Client: The target is an HTH marR-type domain-containing protein.

Target sequence: METNDPARLDDMLCFAVYSTGLAFNRLYKRLLDQLGLTYPQYIAILALAQKDGQSVSELGDQLFLESNTLTPLIKRLEAAGLVSRRRDSADERVVRVDLTERGRALLADLQCVPEEVAKAAGITLDQLHAMQDGLAALRTNLRAGE

Starting minibinder sequence: HKGLTPDQKEEAEQQRREMRQYERGMLEMMRQRGGPEEAQQALRRFFAREMALFEAQVRAEDAQ

Co-folded model of the target and the binder:
Amino acid sequence: METNDPARLDDMLCFAVYSTGLAFNRLYKRLLDQLGLTYPQYIAILALAQKDGQSVSELGDQLFLESNTLTPLIKRLEAAGLVSRRRDSADERVVRVDLTERGRALLADLQCVPEEVAKAAGITLDQLHAMQDGLAALRTNLRAGE
Amino acid sequence: HKGLTPDQKEEAEQQRREMRQYERGMLEMMRQRGGPEEAQQALRRFFAREMALFEAQVRAEDAQ
């Protein structure tokens, strides 16, 4: 009878996840190319669309990015006129980030991205969201064991 | 033609490093477990193809 052999690439979950990630990377690069965005810039804009006015620390937690990576990314988005930074009214050491009107206008150009991803993957949006939920649960469990 | 922004070029370089690091780690794990040479060669061919596809995409986007 057939056995699962962890040395076989087809039987390794970690390789399946990683190789799928490489395919997603190429897809997102294609979709974002004409907008001049990197993927981290794209997910930062989406995070602010969900909850504007987040602190840099809150964004870093949501995006799994350290502040030494996130601060230059926010500065570049600000220089492009897509976000603005402000000091929190209650605590001047806290920097908050808001989408500008140009940043919000860019969201219209980004609305097609999830449907284009689902189309390229050959699945419905509901199936895509179900996979997202499953992967988020897996990531939570793996990070808890660190 | 605008080509890639500096941020997009940095992203591409980071991706190159991550692919090479991942391939190295996978090959080491396979060798430690006595993985067959066929599986190791398949992994090398996979990453050679992935790198080629990646570089072709980067060249095309940078030429725009």
């Amino acid at each position: 009878m057939e056995t699962n052999d962890p040395a076989r690439l087809d039987d390794m979950l970690c390789f399946a996840v990683y190789s799928t990630g490489l395919a997603f990377n190429r897809l997102y690069k294609r979709l974002l190319d004409q907008l001049g965005l990197t993927y981290p810039q794209y997910i930062a804009i989406l995070a602010l669309a969900q909850k504007d006015g987040q602190s840099v620390s809150e964004l870093g937690d949501q995006l799994f990015l350290e502040s030494n990576t996130l601060t230059p990314l926010i500065k570049r988005l600000e220089a492009a006129g897509l976000v603005s930074r402000r000091r929190d009214s209650a605590d001047e050491r806290v920097v908050r980030v808001d989408l500008t009107e140009r940043g919000r206008a860019l969201l219209a150009d980004l609305q097609c991205v999830p449907e284009e991803v689902a189309k390229a993957a050959g699945i419905t949006l509901d199936q895509l969201h179900a996979m997202q939920d499953g992967l988020a649960a897996l990531r939570t469990n793996l990070r808890a064991g660190e | 033609h605008k080509g890639l922004t500096p941020d997009q070029k940095e992203e591409a370089e980071q991706q190159r490093r991550e692919m090479r690091q991942y391939e190295r780690g996978m090959l080491e794990m396979m060798r430690q477990r006595g993985g067959p040479e066929e599986a190791q060669q398949a992994l090398r061919r996979f990453f050679a193809r992935e790198m080629a596809l990646f570089e072709a995409q980067v060249r095309a986007e940078d030429a725009q």

Consultant: Every structure and binding effect discussed here is a computational prediction, not a measurement.

Client: The first design mutates G to F at position 35, in a binder loop where the glycine only grazes the target's A7. What happens?

Consultant: Predicted affinity rises, and this becomes the running best. F35 rests against the target's A7 and M12, so its ring probably covers nonpolar surface that glycine leaves open.

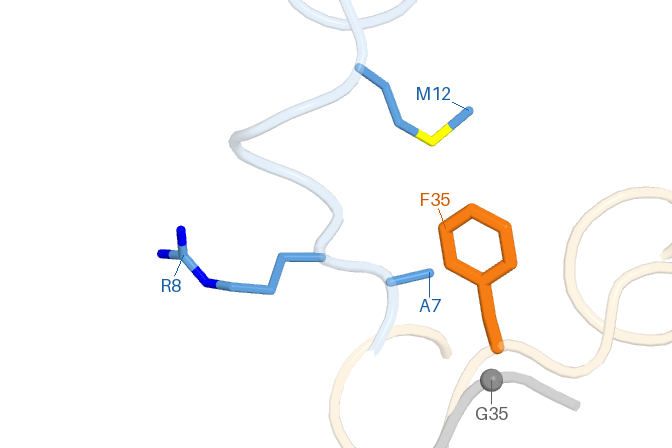
G to F at position 35 near target A7, R8 and M12, with the old residue gray, the new one orange and target residues blue. Each close-up shows one of several predicted models, with close polar atoms joined by dashes; the text follows the consensus of the predictions, so the two can differ.

Client: What about F to S at position 46? In the binder's second helix, F46 lies against the target's F15, S19 and L22.

Consultant: That is expected to reduce affinity, so F46 stays. No reliable bound structure emerges, but a small polar serine presumably cannot cover this largely hydrophobic patch.

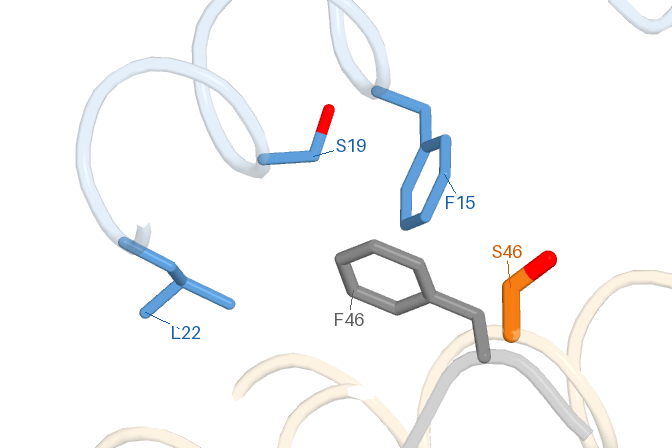
F to S at position 46, with target F15, S19 and L22.

Client: In the binder's first helix, E11 touches the target's T38 and hydrogen-bonds to its Y39 backbone. How does E to D at position 11 fare?

Consultant: Predicted affinity is about the same, and E11 is kept. The shorter aspartate still meets T38 but loses the hydrogen bond, suggesting that this bond is dispensable.

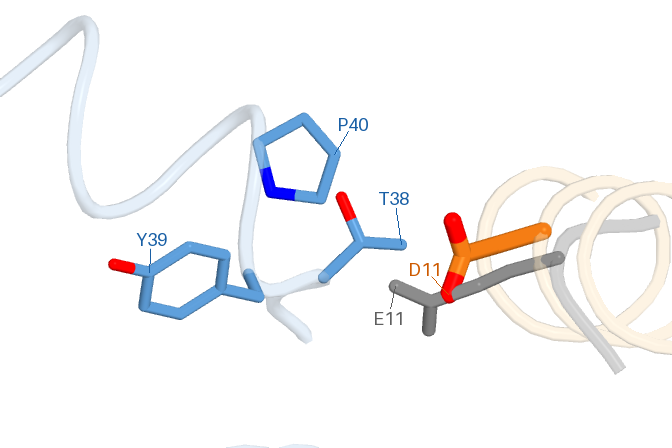
E to D at position 11, with target T38, Y39 and P40.

Client: And E to L at position 11, replacing that same glutamate?

Consultant: Predicted affinity falls sharply, and the binder cannot be placed with confidence. Since aspartate is tolerated, the site probably favors an acidic or at least polar group near the target's backbone.

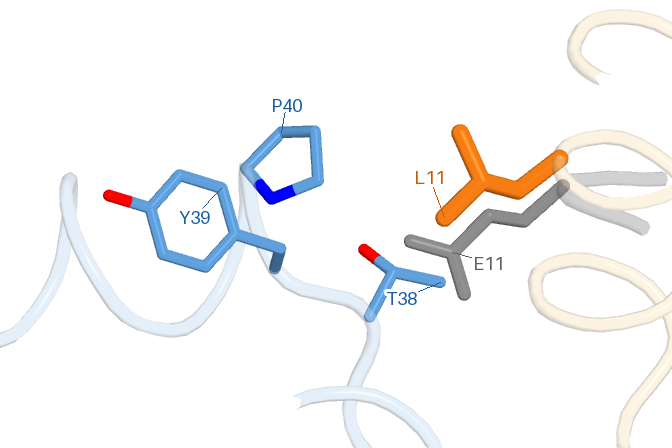
E to L at position 11, beside target T38, Y39 and P40.

Client: The binder's E50 contacts the target's L22 and forms a salt bridge with its R26. What does E to D at position 50 do?

Consultant: It is expected to reduce affinity greatly. There is no trustworthy structure to inspect, but the charge is unchanged, so glutamate's longer reach toward R26 may be what counts.

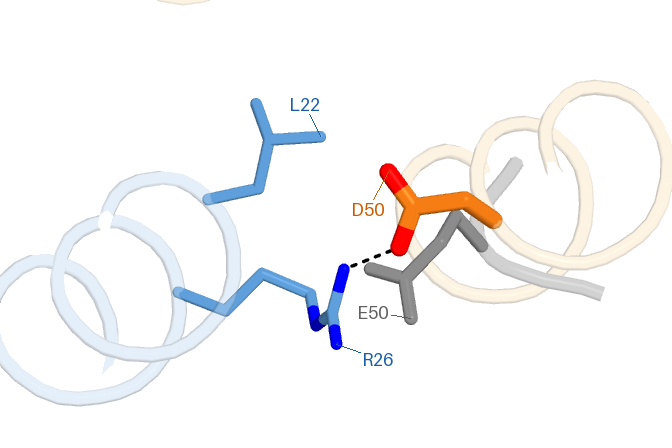
E to D at position 50, with target L22 and R26.

Client: The binder's L53 also leans on the target's R26. What follows from L to A at position 53?

Consultant: Predicted affinity hardly moves, and the running best keeps leucine. Alanine only brushes R26, so that packing seems to contribute little.

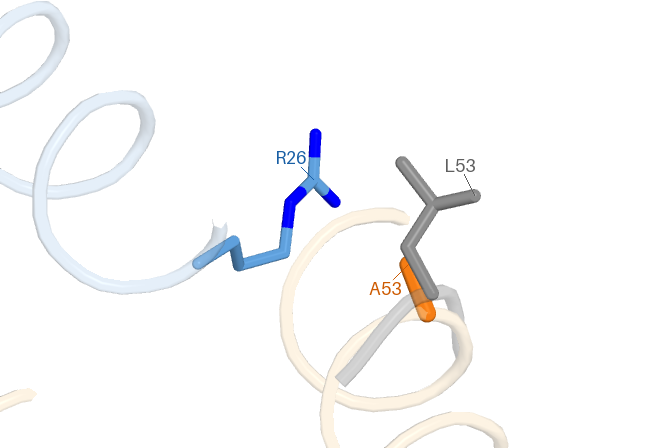
L to A at position 53, with target R26.

Client: What about L to R at position 53, against the same target arginine?

Consultant: Here predicted affinity falls. R53 still touches the target's R26 but brings two positive charges together. As alanine is tolerated, repulsion is a likelier cause than the loss of leucine.

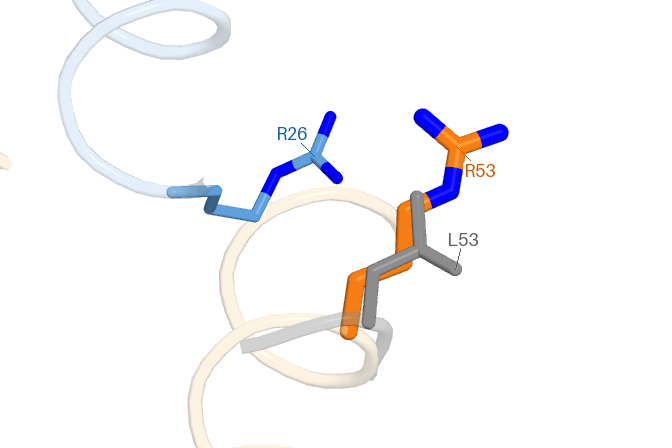
L to R at position 53, beside target R26.

Client: The binder's M29, in the first helix, sits against the target's M12. How about M to R at position 29?

Consultant: The mutation is expected to reduce affinity. Arginine finds no lasting contact with the target, and its charged tip is probably a poor partner for a nonpolar methionine.

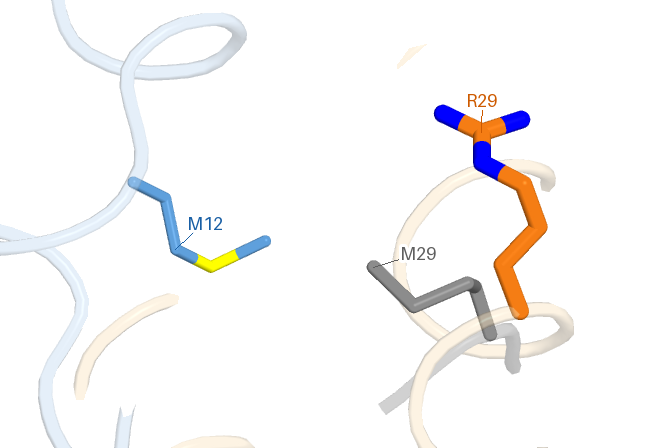
M to R at position 29, with target M12.

Client: On the same helix, Y22 packs against the target's Y18. What comes of Y to V at position 22?

Consultant: Predicted affinity falls. Valine still touches Y18, while the binder's M26 shifts from the target's M12 to Y18 and the binder's M30 picks up M12. The smaller side chain may leave space that its neighbors fill imperfectly.

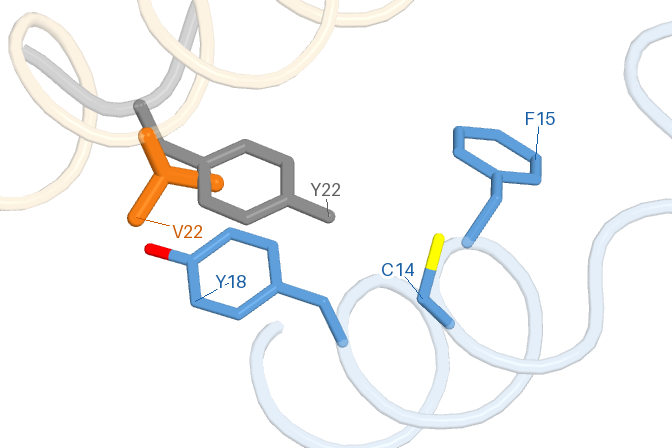
Y to V at position 22, with target C14, F15 and Y18.

Client: One design pairs M to A at position 29 with E to N at position 61. Binder M29 touches target M12, while binder E61 forms a salt bridge with target K29 and lies against the like-charged D33. What is the result?

Consultant: Together they are expected to reduce affinity, so neither is kept. A29 has no stable contact, and N61 trades the salt bridge for a hydrogen bond to D33. Binder E11 gains a salt bridge to target K29, and binder Q57 meets target R30. Losing methionine may be the cost, as with arginine at 29, but the two effects are not separated.

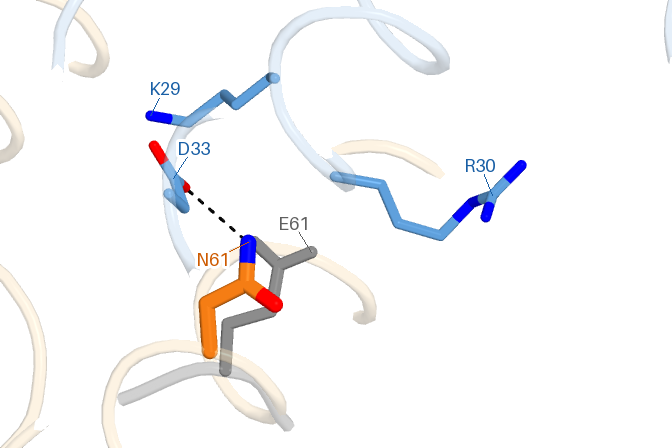
E to N at position 61, with target K29, R30 and D33.

Client: The binder's A39, early in the second helix, scarcely reaches the target's A7 and L9. What about A to E at position 39?

Consultant: Predicted affinity rises, and E39 joins F35 in the running best. It packs against the target's R8 and hydrogen-bonds to its L9 backbone. The added length and hydrogen-bond acceptor probably help secure this stretch of the target.

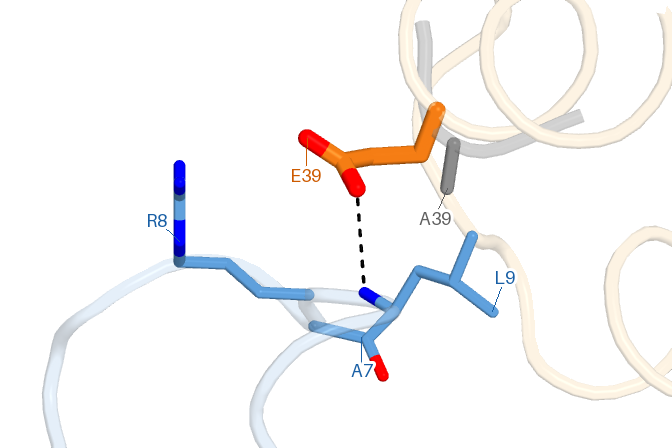
A to E at position 39, with target A7, R8 and L9.

Client: And P to I at position 36? This binder loop proline touches the target's P6.

Consultant: Predicted affinity falls steeply. Isoleucine makes no persistent target contact, and the binder's E39 loses its packing against the target's R8. Proline's rigidity may hold the loop in a shape that positions its neighbors.

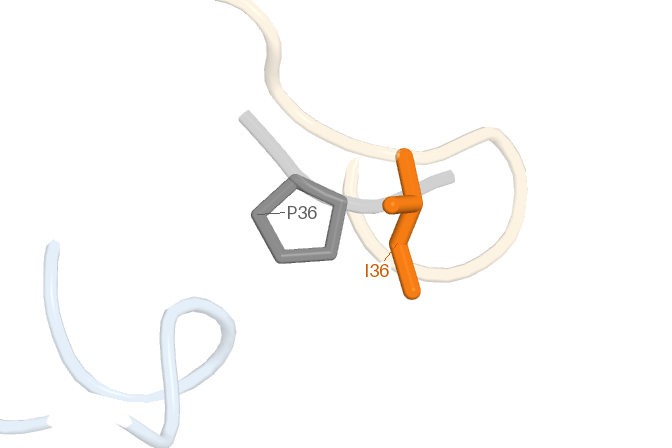
P to I at position 36, with the old binder laid onto the new pose and no target residue near enough to draw.

Client: Take A to K at position 42 with E to A at position 61. Binder A42 has no consistent contact, and E61 sits between the target's K29 and D33. How do they fare?

Consultant: The pair is expected to enhance affinity, and both enter the running best. K42 touches target L9 and forms a salt bridge with target D10, and binder M30 also meets L9. A61 still touches D33, shedding both the charge conflict and the K29 salt bridge. The new ion pair, the relieved repulsion or both could be responsible.

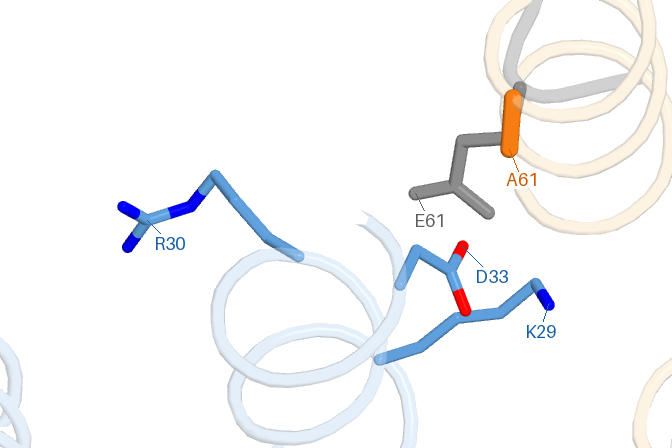
E to A at position 61, with target K29, R30 and D33.

Client: The binder's F35 now contacts the target's A7, R8 and M12. What does F to Y at position 35 do?

Consultant: It leaves predicted affinity essentially level, so F35 stays. Tyrosine keeps the same partners, and binder Y22 gains a hydrogen bond to the target's C14 backbone. The ring appears to matter more than the added hydroxyl.

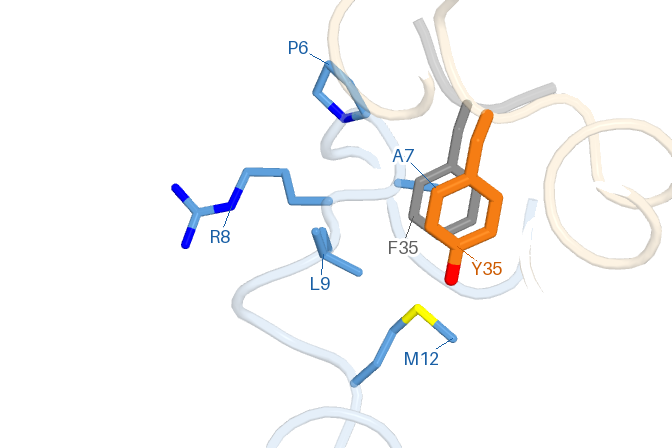
F to Y at position 35, with target P6, A7, R8, L9 and M12.

Client: What about E to W at position 39 with L to V at position 43? Binder E39 engages the target's R8 and L9 backbone, and L43 rests on the target's L9 and F15.

Consultant: Predicted affinity falls a long way. W39 touches target A7, R8 and L9 without the hydrogen bond, and V43 no longer reaches F15. The binder's M29, M30 and F35 lose target M12, L9 and A7, respectively. Either mutation could be unsettling this patch.

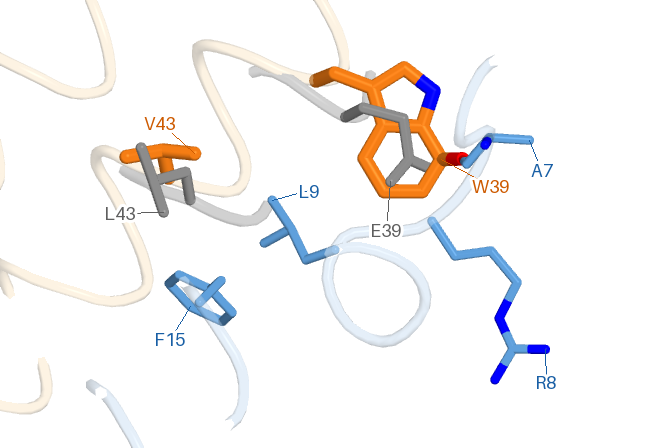
E to W at position 39 and L to V at position 43, with target A7, R8, L9 and F15.

Client: And E to L at position 39 with A to H at position 61? E39 has those same partners, and A61 touches the target's D33.

Consultant: This design is expected to reduce affinity severely. L39 contacts target R8 and L9 but lacks the hydrogen bond, while H61 still meets D33. The binder's T5, M29 and M30 lose target G36, M12 and L9, respectively. Both designs that replace E39 fare poorly, which suggests its bond matters, though neither isolates it.

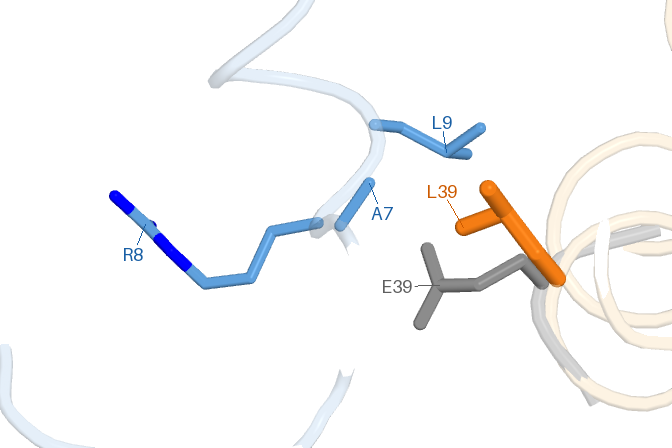
E to L at position 39, with target A7, R8 and L9.

Client: Consider Q to R at position 8 with F to Y at position 35. Binder Q8 touches the target's G36 and L37 and hydrogen-bonds to the L37 backbone, while F35 covers the target's A7, R8 and M12. What happens?

Consultant: Predicted affinity falls. Y35 keeps the ring's contacts, but the new arginine has no settled partner. Binder T5 loses target G36, and binder D7 loses its hydrogen bond to target Q41 and its packing against R76. Since tyrosine alone is neutral, the arginine is the likely cause, perhaps being too long for glutamine's place.

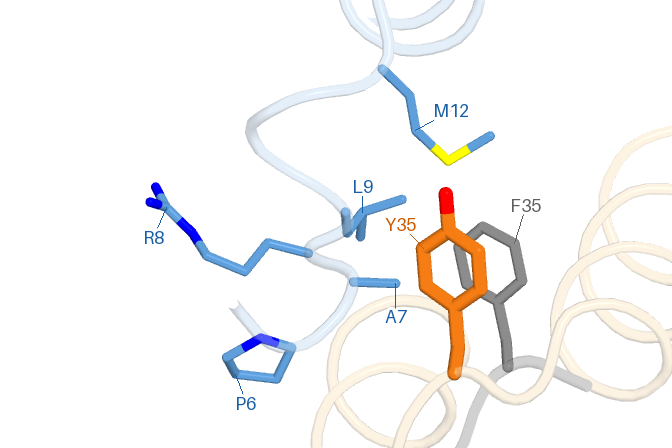
F to Y at position 35, beside target P6, A7, R8, L9 and M12.

Client: How about F to N at position 46, replacing the ring against the target's F15, S19 and L22?

Consultant: Predicted affinity falls sharply. Asparagine retains only F15, and binder T5 loses target G36. As with serine, a smaller polar residue seems unable to replace the ring's hydrophobic packing.

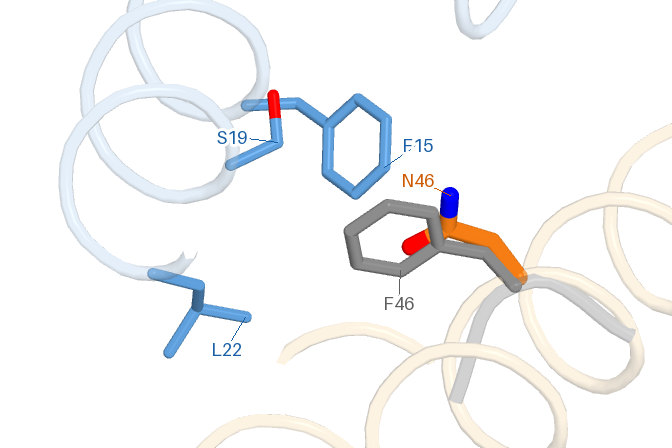
F to N at position 46, with target F15, S19 and L22.

Client: Which design is best overall?

Consultant: The one combining G to F at position 35, A to E at position 39, A to K at position 42 and E to A at position 61. Its predicted affinity is far above the start's, and its interface is modelled with confidence.

Its sequence: HKGLTPDQKEEAEQQRREMRQYERGMLEMMRQRGFPEEEQQKLRRFFAREMALFEAQVRAADAQ

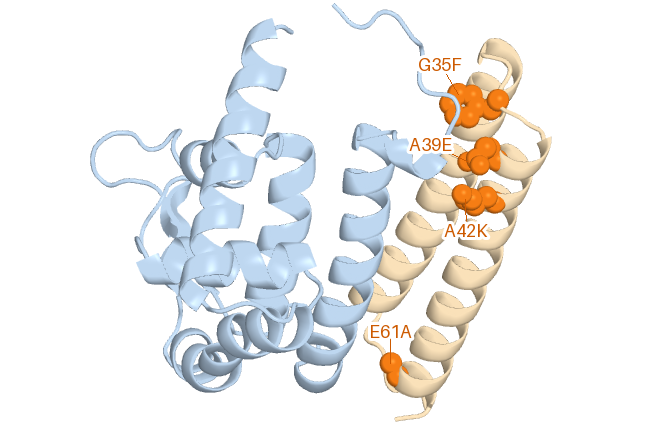
The whole final complex, with the target pale blue, the binder pale orange and side chains that differ from the start as orange spheres.

Client: So what does this target want from a binder?

Consultant: The predictions favor large nonpolar side chains over the target's L9, M12, F15, Y18 and L22. On the binder, that means aromatic rings at 22, 35 and 46, methionine at 29 and possibly leucine at 43, with proline at 36 in the loop.

Around that core, they favor binder Q8 and E39 for hydrogen bonds to the target's backbone, an acid at 11, and full-length glutamate at 50 facing the target's R26. Lysine at 42 and alanine at 61 are favored as a pair, while 53 accepts leucine or alanine. They argue against small polar residues at 46, valine at 22, leucine at 11, isoleucine at 36, aspartate at 50, and arginine at 8, 29 or 53.